The target is a response regulator receiver domain-containing protein from Ohtaekwangia.

Target sequence: MVAHSHTVLLVDDEPVFNFITESLLKRVNLVKEVYSVFNGREAMKLLQESFQGLHNIPSHIFLDLNMPIMNGFSFLEEFSKLPRDQKEDIKIIVVSSSENPSDIAKVKSYGVEDYISKPLSPDTLKEILQ

Starting binder: SDAEEEKLLEKMFKRITSPEKLLKAFNEVRRVLARQGYFDLAKRIERLIKELAKNNKFDEKYVYELVKIIIEFIRELENQ

Backbone model:
């Protein structure tokens, strides 16, 4: 059986969203492992640990913008500073309730092309993870 | 499955321990449901919010009802 190949990191301060999204990810049967954290600082720590071999390196990061401690824009700024060979195989998907064009433009200025409204659907997840 | 529902219940009971956290969780789910056009499910949450406001006490029944609504929503998404 192919294809529980992806490791996914969910970064969102809303516990209900993380639970719903994790459940949907398991149902699309494309994901080997799901990590969930509640802010950008925890996300960056998990990434750094993964680069050290302590976890699987996420292939996809689903990133909320509005979080305490370290918000999504601050995470994108810190992610941009990572060496290219560490980050080039990691796809960031911004998942937000905001439809504000300036938020969308700012996300795209970091080179992130995927900006998706909450909630995620199984079809959207399949499209992203293929 | 019943196992997935039981896991979700356990996670929710651990995190939702007060009327304030319960109200926050209700509003998170209601907002998602309304944005996706699941208005009947959103109305079920609205009724739970009104009951919580009237009773002003945490009751485990609210967590069970919230989980039922979340599971029903996920099943509806899969049928899309």
């Amino acid at each position: 059986m192919v294809a529980h190949s992806h490791t996914v990191l969910l970064v969102d301060d809303e516990p209900v969203f993380n639970f719903i999204t994790e459940s949907l990810l398991k149902r699309v049967n494309l994901v080997k492992e799901v990590y969930s954290v509640f802010n950008g600082r925890e996300a960056m720590k998990l990434l750094q640990e993964s680069f050290q071999g302590l976890h699987n390196i996420p292939s996809h990061i689903f990133l909320d913008l509005n979080m305490p401690i370290m918000n999504g824009f601050s995470f994108l700024e810190e992610f941009s500073k990572l060496p290219r060979d560490q980050k080039e195989d990691i796809k960031i998907i911004v998942v937000s309730s905001s439809e504000n064009p300036s938020d969308i433009a700012k996300v795209k200025s970091y080179g992130v092309e995927d900006y998706i409204s909450k909630p995620l659907s199984p079809d959207t997840l399949k499209e992203i993870l293929q | 499955s019943d196992a997935e529902e039981e896991k979700l219940l356990e996670k929710m009971f651990k995190r939702i321990t007060s009327p304030e956290k319960l109200l926050k969780a209700f509003n998170e789910v209601r907002r998602v449901l309304a944005r996706q056009g699941y208005f009947d499910l959103a109305k079920r949450i609205e009724r739970l919010i009104k009951e919580l406001a009237k009773n002003n006490k945490f009751d485990e029944k609210y967590v069970y009802e919230l989980v039922k609504i979340i599971i029903e929503f996920i099943r509806e998404l899969e049928n899309q």

All structures and binding outcomes described here were computed, and none was measured.

## Variant 1: E78M

In the starting design, the first parent, E78 on binder helix 4 packed against target R27. With E78M in place, the binder was predicted to outbind the parent, and the substitution was kept.

Methionine retained R27 and also reached target L24 and P122, suggesting that a flexible, nonpolar side chain suited this patch. The binder also shifted, bringing its D2 and E5 into salt bridges with R27, which may have contributed.

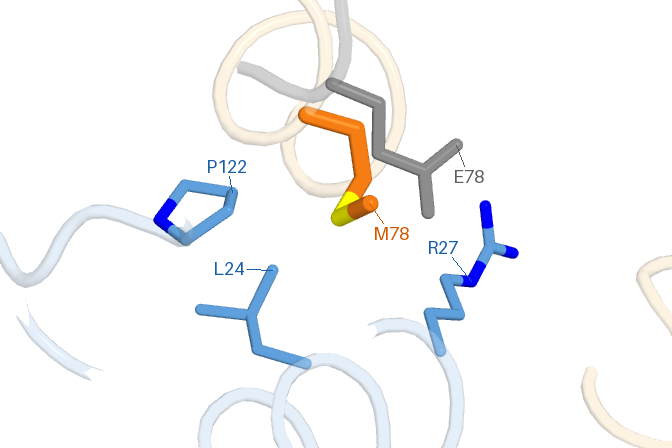
E78M is shown beside target L24, R27 and P122, with the old side chain gray, the new one orange and target residues blue. Each close-up shows one of several predicted models, with close polar atoms joined by dashes; the discussion ignores those that don't recur across predictions.

## Variant 2: D2S/M78L

Binder D2, on helix 1, formed a salt bridge with target R27, while M78 touched target L24, R27 and P122. Here D2S/M78L lowered predicted binding, so the parent stood.

Serine made no lasting contact, and leucine fell short of P122. The binder moved, and its E5 also lost its bridge to R27. Lost charge pairing and reduced packing were both plausible causes.

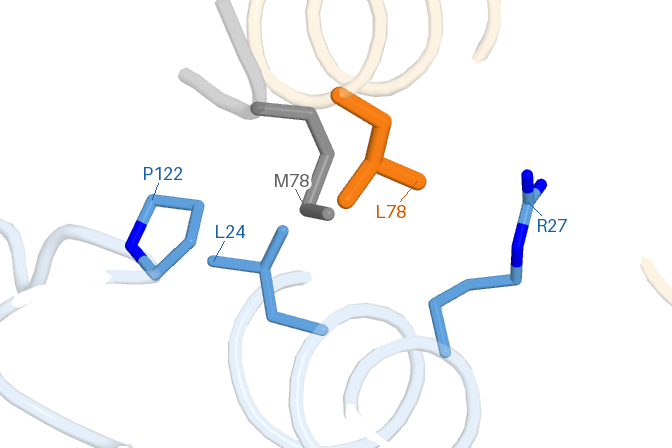
M78L is shown with target L24, R27 and P122.

## Variant 3: I70K/Q80E

I70, on binder helix 4, packed against target V16 and I20, whereas the terminal Q80 only grazed target D123. When I70K/Q80E was made, predicted binding fell sharply, and the pair was discarded.

The variant could not be placed reliably on the target. Forcing a charged lysine against nonpolar side chains seemed the likelier problem, although the glutamate might also have been repelled by D123.

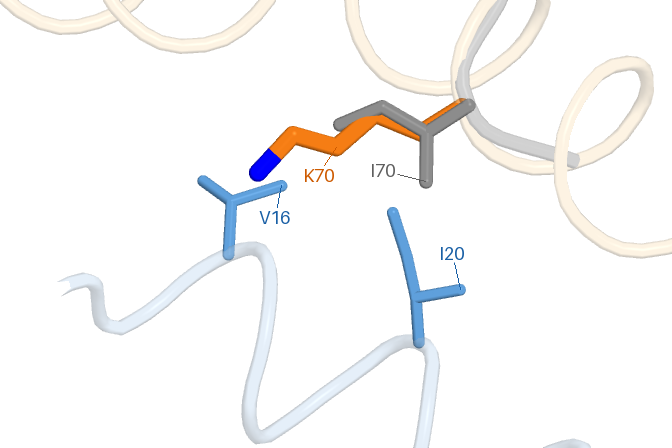
I70K is shown near target V16 and I20, with the variant laid onto the parent's pose.

## Variant 4: R75D

R75, on binder helix 4, had no consistent contact with the target. Once R75D was applied, computed binding went up, and this variant became the parent.

Aspartate formed a salt bridge with target R27, so the charge reversal probably helped by placing an acid beside that arginine. As the binder resettled, its D2 let go of R27 and its K11 paired with target E22.

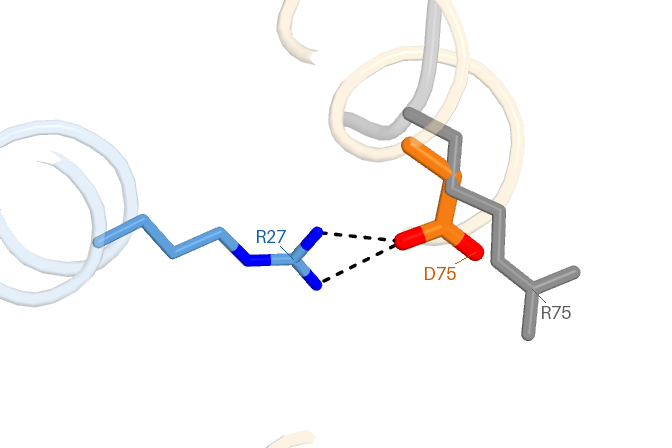
R75D is shown with target R27.

## Variant 5: M78A

Binder M78 lay against target L24, R27 and P122. With M78A in place, the modelled binder underperformed the parent, so methionine stayed.

Alanine touched only R27, and the bridge from binder K11 to target E22 was among the contacts lost elsewhere. A methyl group was apparently too small to cover the nonpolar patch.

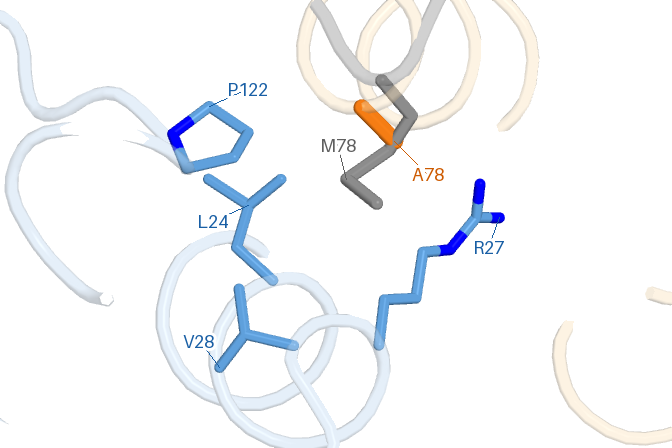
M78A is shown among target L24, R27, V28 and P122.

## Variant 6: R35M/F73Y

R35, on binder helix 2, only brushed target S97 and K118, and F73, on helix 4, scarcely reached target P119. Here R35M/F73Y raised predicted binding, and both substitutions were carried forward.

Tyrosine packed against target I20, while methionine remained marginal, near K118 and P119. The new aromatic packing offered a reasonable explanation, but neither substitution was tested alone.

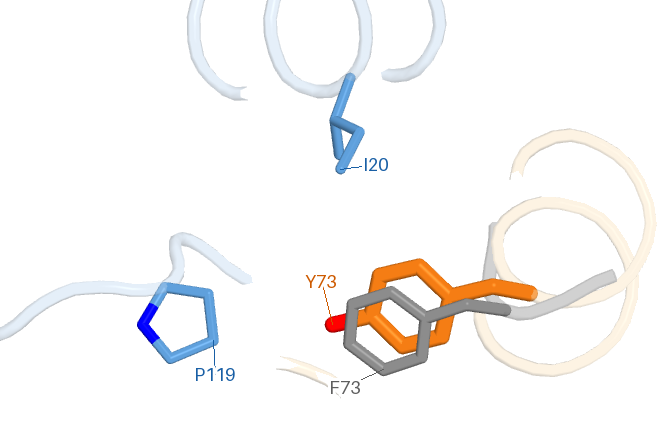
F73Y is shown with target I20 and P119.

## Variant 7: K7E/M35K/I74V/L77E

K7, on binder helix 1, sat near the similarly charged target K26, and M35 made only glancing contact with target K118 and P119. On helix 4, I74 touched target R27, and L77 touched target L24 and P122. When K7E/M35K/I74V/L77E was made, predicted binding rose, giving a new parent.

E7 turned a likely repulsion into a salt bridge with K26, although it lay near target E22. K35 donated a hydrogen bond to the K118 backbone and packed on P119. The smaller V74 fitted against target S23, L24 and R27, while E77 kept only P122. Better charge matching and closer fit may both have helped, but no single substitution could be credited.

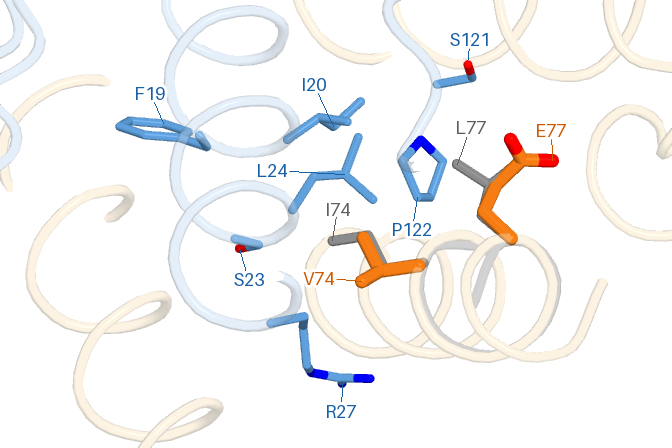
I74V and L77E are shown with target residues including S23, L24, R27 and P122.

## Variant 8: M78L

In this parent, binder M78 contacted target R27, V28 and P122. Once M78L was applied on its own, computed binding went down, and it was not adopted.

Leucine touched R27 and P122 but met target L24 in place of V28. Since both residues are nonpolar, the longer, unbranched shape of methionine seemed to matter, in keeping with the alanine result.

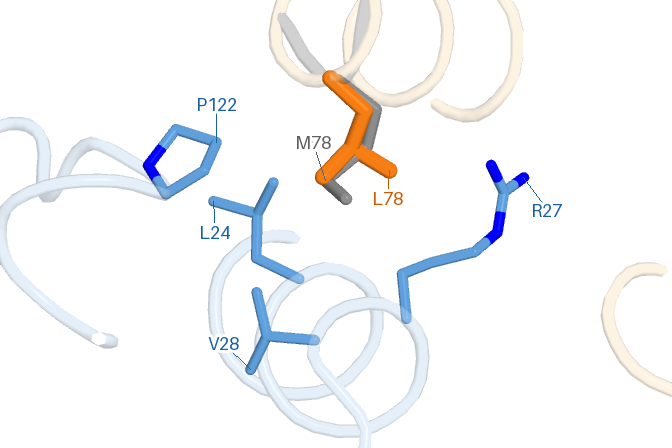
M78L is shown with target L24, R27, V28 and P122.

## Variant 9: R15Q/E28N

R15, on binder helix 1, packed against target F19 and F38. E28, on helix 2, rested against target E14, putting like charges together. With R15Q/E28N in place, the binder was predicted to bind more strongly than the parent, and both were retained.

Glutamine kept the aromatic contacts and added target P15. Asparagine hydrogen-bonded to E14 and packed against it and target F17. Exchanging repulsion for a hydrogen bond was a plausible benefit, though it could not be separated from the change at position 15.

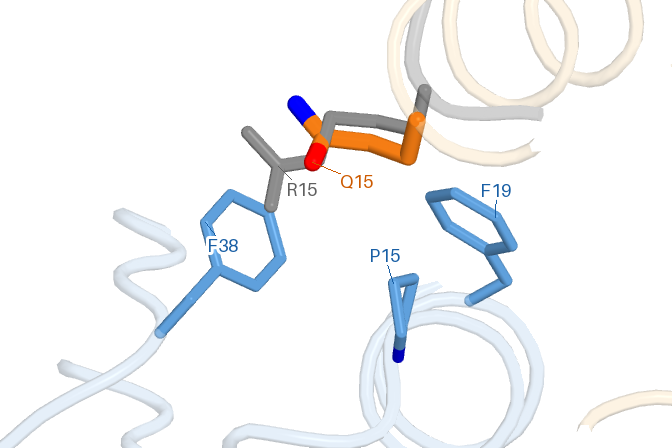
R15Q is shown with target P15, F19 and F38.

## Variant 10: N28H/E77S

Binder N28 hydrogen-bonded to target E14 and touched target F17, while binder E77 lay on target P122. Here N28H/E77S reduced predicted binding, and the parent was unchanged.

Histidine packed against E14 and target V16 without the hydrogen bond, and both it and binder V32 lost F17. Serine still touched P122. The visible damage thus centered on position 28, though serine may have shared the cost.

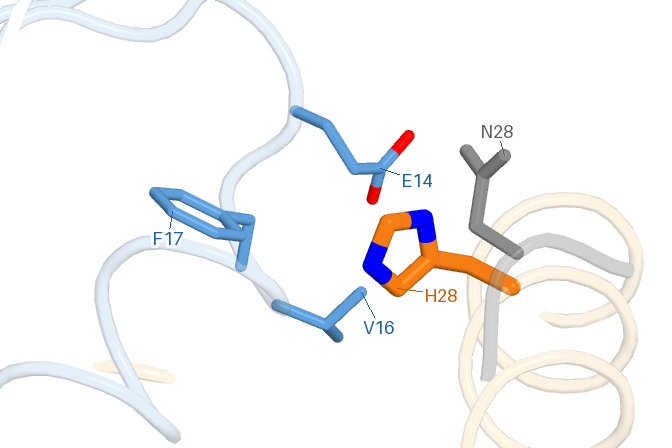
N28H is shown with target E14, V16 and F17.

## Variant 11: K11Y/Q15E

On binder helix 1, K11 packed on target F19 and formed a salt bridge with target E22, despite lying near target K26. Q15 touched target P15, F19 and F38. When K11Y/Q15E was made, modelled binding dropped, and the pair was set aside.

Tyrosine packed against P15, F19 and F38 but gave up the salt bridge. Glutamate lost F19, and binder I70 lost target I20. The added aromatic packing apparently did not repay these losses and the charge placed beside a nonpolar surface.

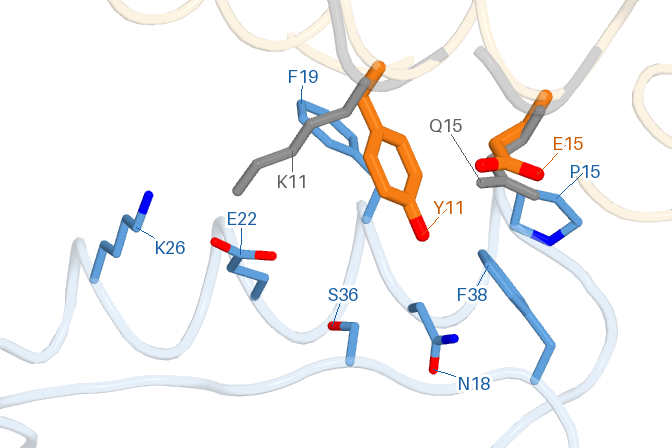
K11Y and Q15E are shown with target residues including P15, F19, E22 and F38.

## Variant 12: I16R/Q36E

I16, in a binder loop, lightly touched target V16, and Q36, on helix 2, packed on target P119. Once I16R/Q36E was applied, predicted binding fell steeply, so neither was kept.

Arginine found no stable partner, and glutamate still packed on P119. These small contact changes did not explain so large a decline.

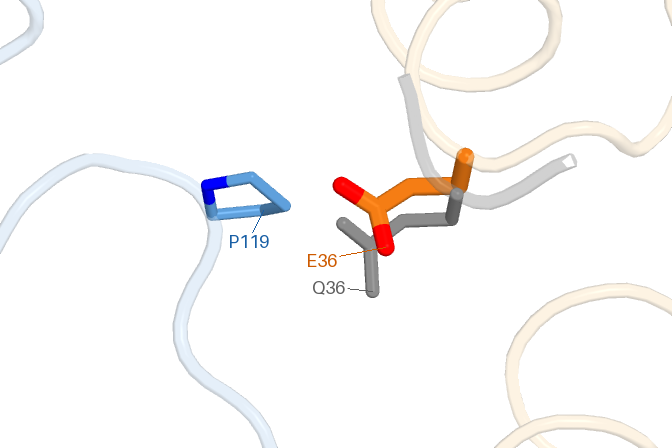
Q36E is shown with target P119.

## Variant 13: E77Y

Binder E77 packed against target P122. With E77Y in place, the binder was expected to bind less well than the parent, and glutamate remained.

Tyrosine added contacts with target L24 and S121, but binder K35 no longer packed on target P119. The bulky ring may have disturbed the fit along this target loop, so that touching more of it brought no advantage.

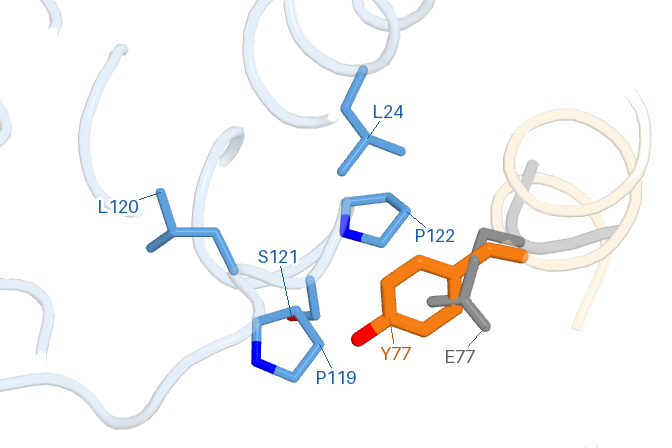
E77Y is shown with target residues including L24, P119, S121 and P122.

## Variant 14: L66A/V74T

On binder helix 4, L66 just reached target V16, and V74 packed against target S23, L24 and R27. Here L66A/V74T weakened predicted binding and was not carried forward.

Alanine had no persistent contact. Threonine hydrogen-bonded to S23 and R27 while still packing on L24 and R27. Those bonds may not have repaid the cost of removing water from its hydroxyl group, or trimming L66 may have loosened the binder's own packing.

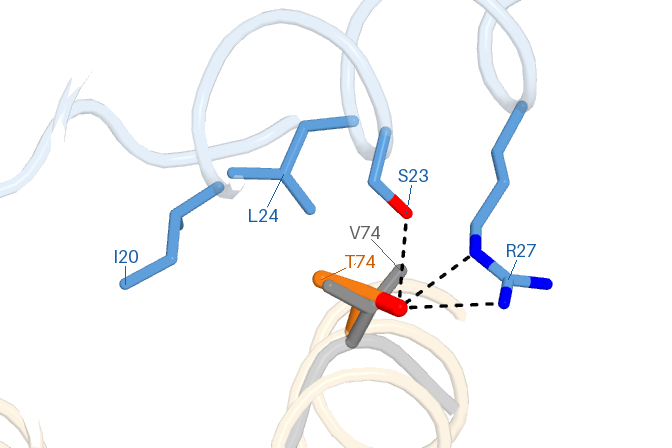
V74T is shown with target I20, S23, L24 and R27.

## Variant 15: K24E

K24, on binder helix 2, formed a salt bridge with target D13. When K24E was made, predicted binding stayed about the same, and the parent was retained.

Glutamate lost the bridge and sat near the negatively charged target E14. Tolerance of this reversal suggested that the bridge contributed little, perhaps because water screened the charges.

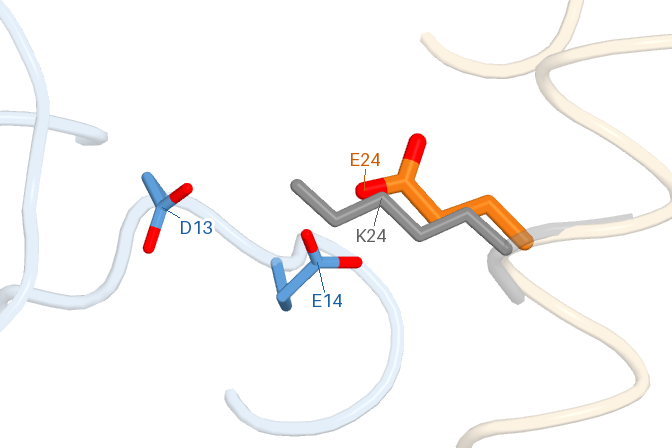
K24E is shown with target D13 and E14.

## Variant 16: V32A

V32, on binder helix 2, packed against target F17 and P119. Once V32A was applied, computed binding declined, so valine stayed.

Alanine touched the same residues, and binder Y73 gained P119, but binder K35 lost both its hydrogen bond to the target K118 backbone and its packing on P119. Valine's bulk probably helped seat this loop against helix 2.

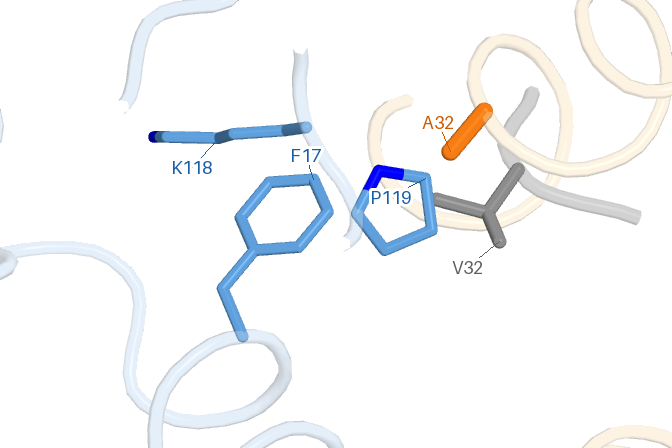
V32A is shown with target F17, K118 and P119.

## The resulting design

The best design was variant 9, which was predicted to bind far better than the starting binder, with a confidently modelled interface. It carried K7E, R15Q, E28N, R35K, F73Y, I74V, R75D, L77E and E78M.

Final binder: SDAEEEELLEKMFKQITSPEKLLKAFNNVRRVLAKQGYFDLAKRIERLIKELAKNNKFDEKYVYELVKIIIEYVDEEMNQ

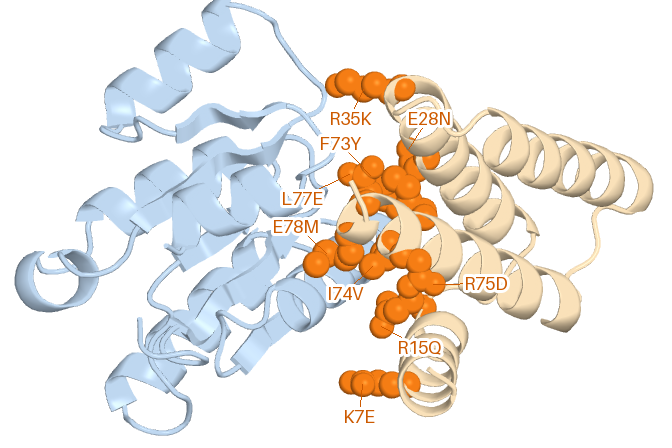
The final complex is shown with the target pale blue, the binder pale orange and side chains that differ from the start as orange spheres.

The predictions favored close packing on the target's nonpolar surface. On binder helix 4, this meant I70 and Y73 against target I20, V74 against target L24, and a long, flexible M78 reaching target V28 and P122. On helix 2, V29 met target V16, and V32 filled the space by target F17 and P119. On helix 1, L8, M12 and the neutral Q15 covered target F19.

Around this surface, the favored designs matched the target's polar groups. Binder acids E4 and D75 paired with target R27, binder E7 with target K26, and binder K11 with target E22. A neutral N28 hydrogen-bonded to target E14, and K35 to target S117 and the K118 backbone, whereas the sign of the charge at binder position 24 mattered little.

Single substitutions argued against shortening M78 or V32 and against a bulky ring at position 77. Paired substitutions cautioned, less conclusively, against charge at position 70, acids at 15 and 36, arginine at 16, histidine at 28, a hydroxyl at 74 and loss of the lysine at 11. Overall, the predictions favored side chains that fitted their site without disrupting neighboring contacts.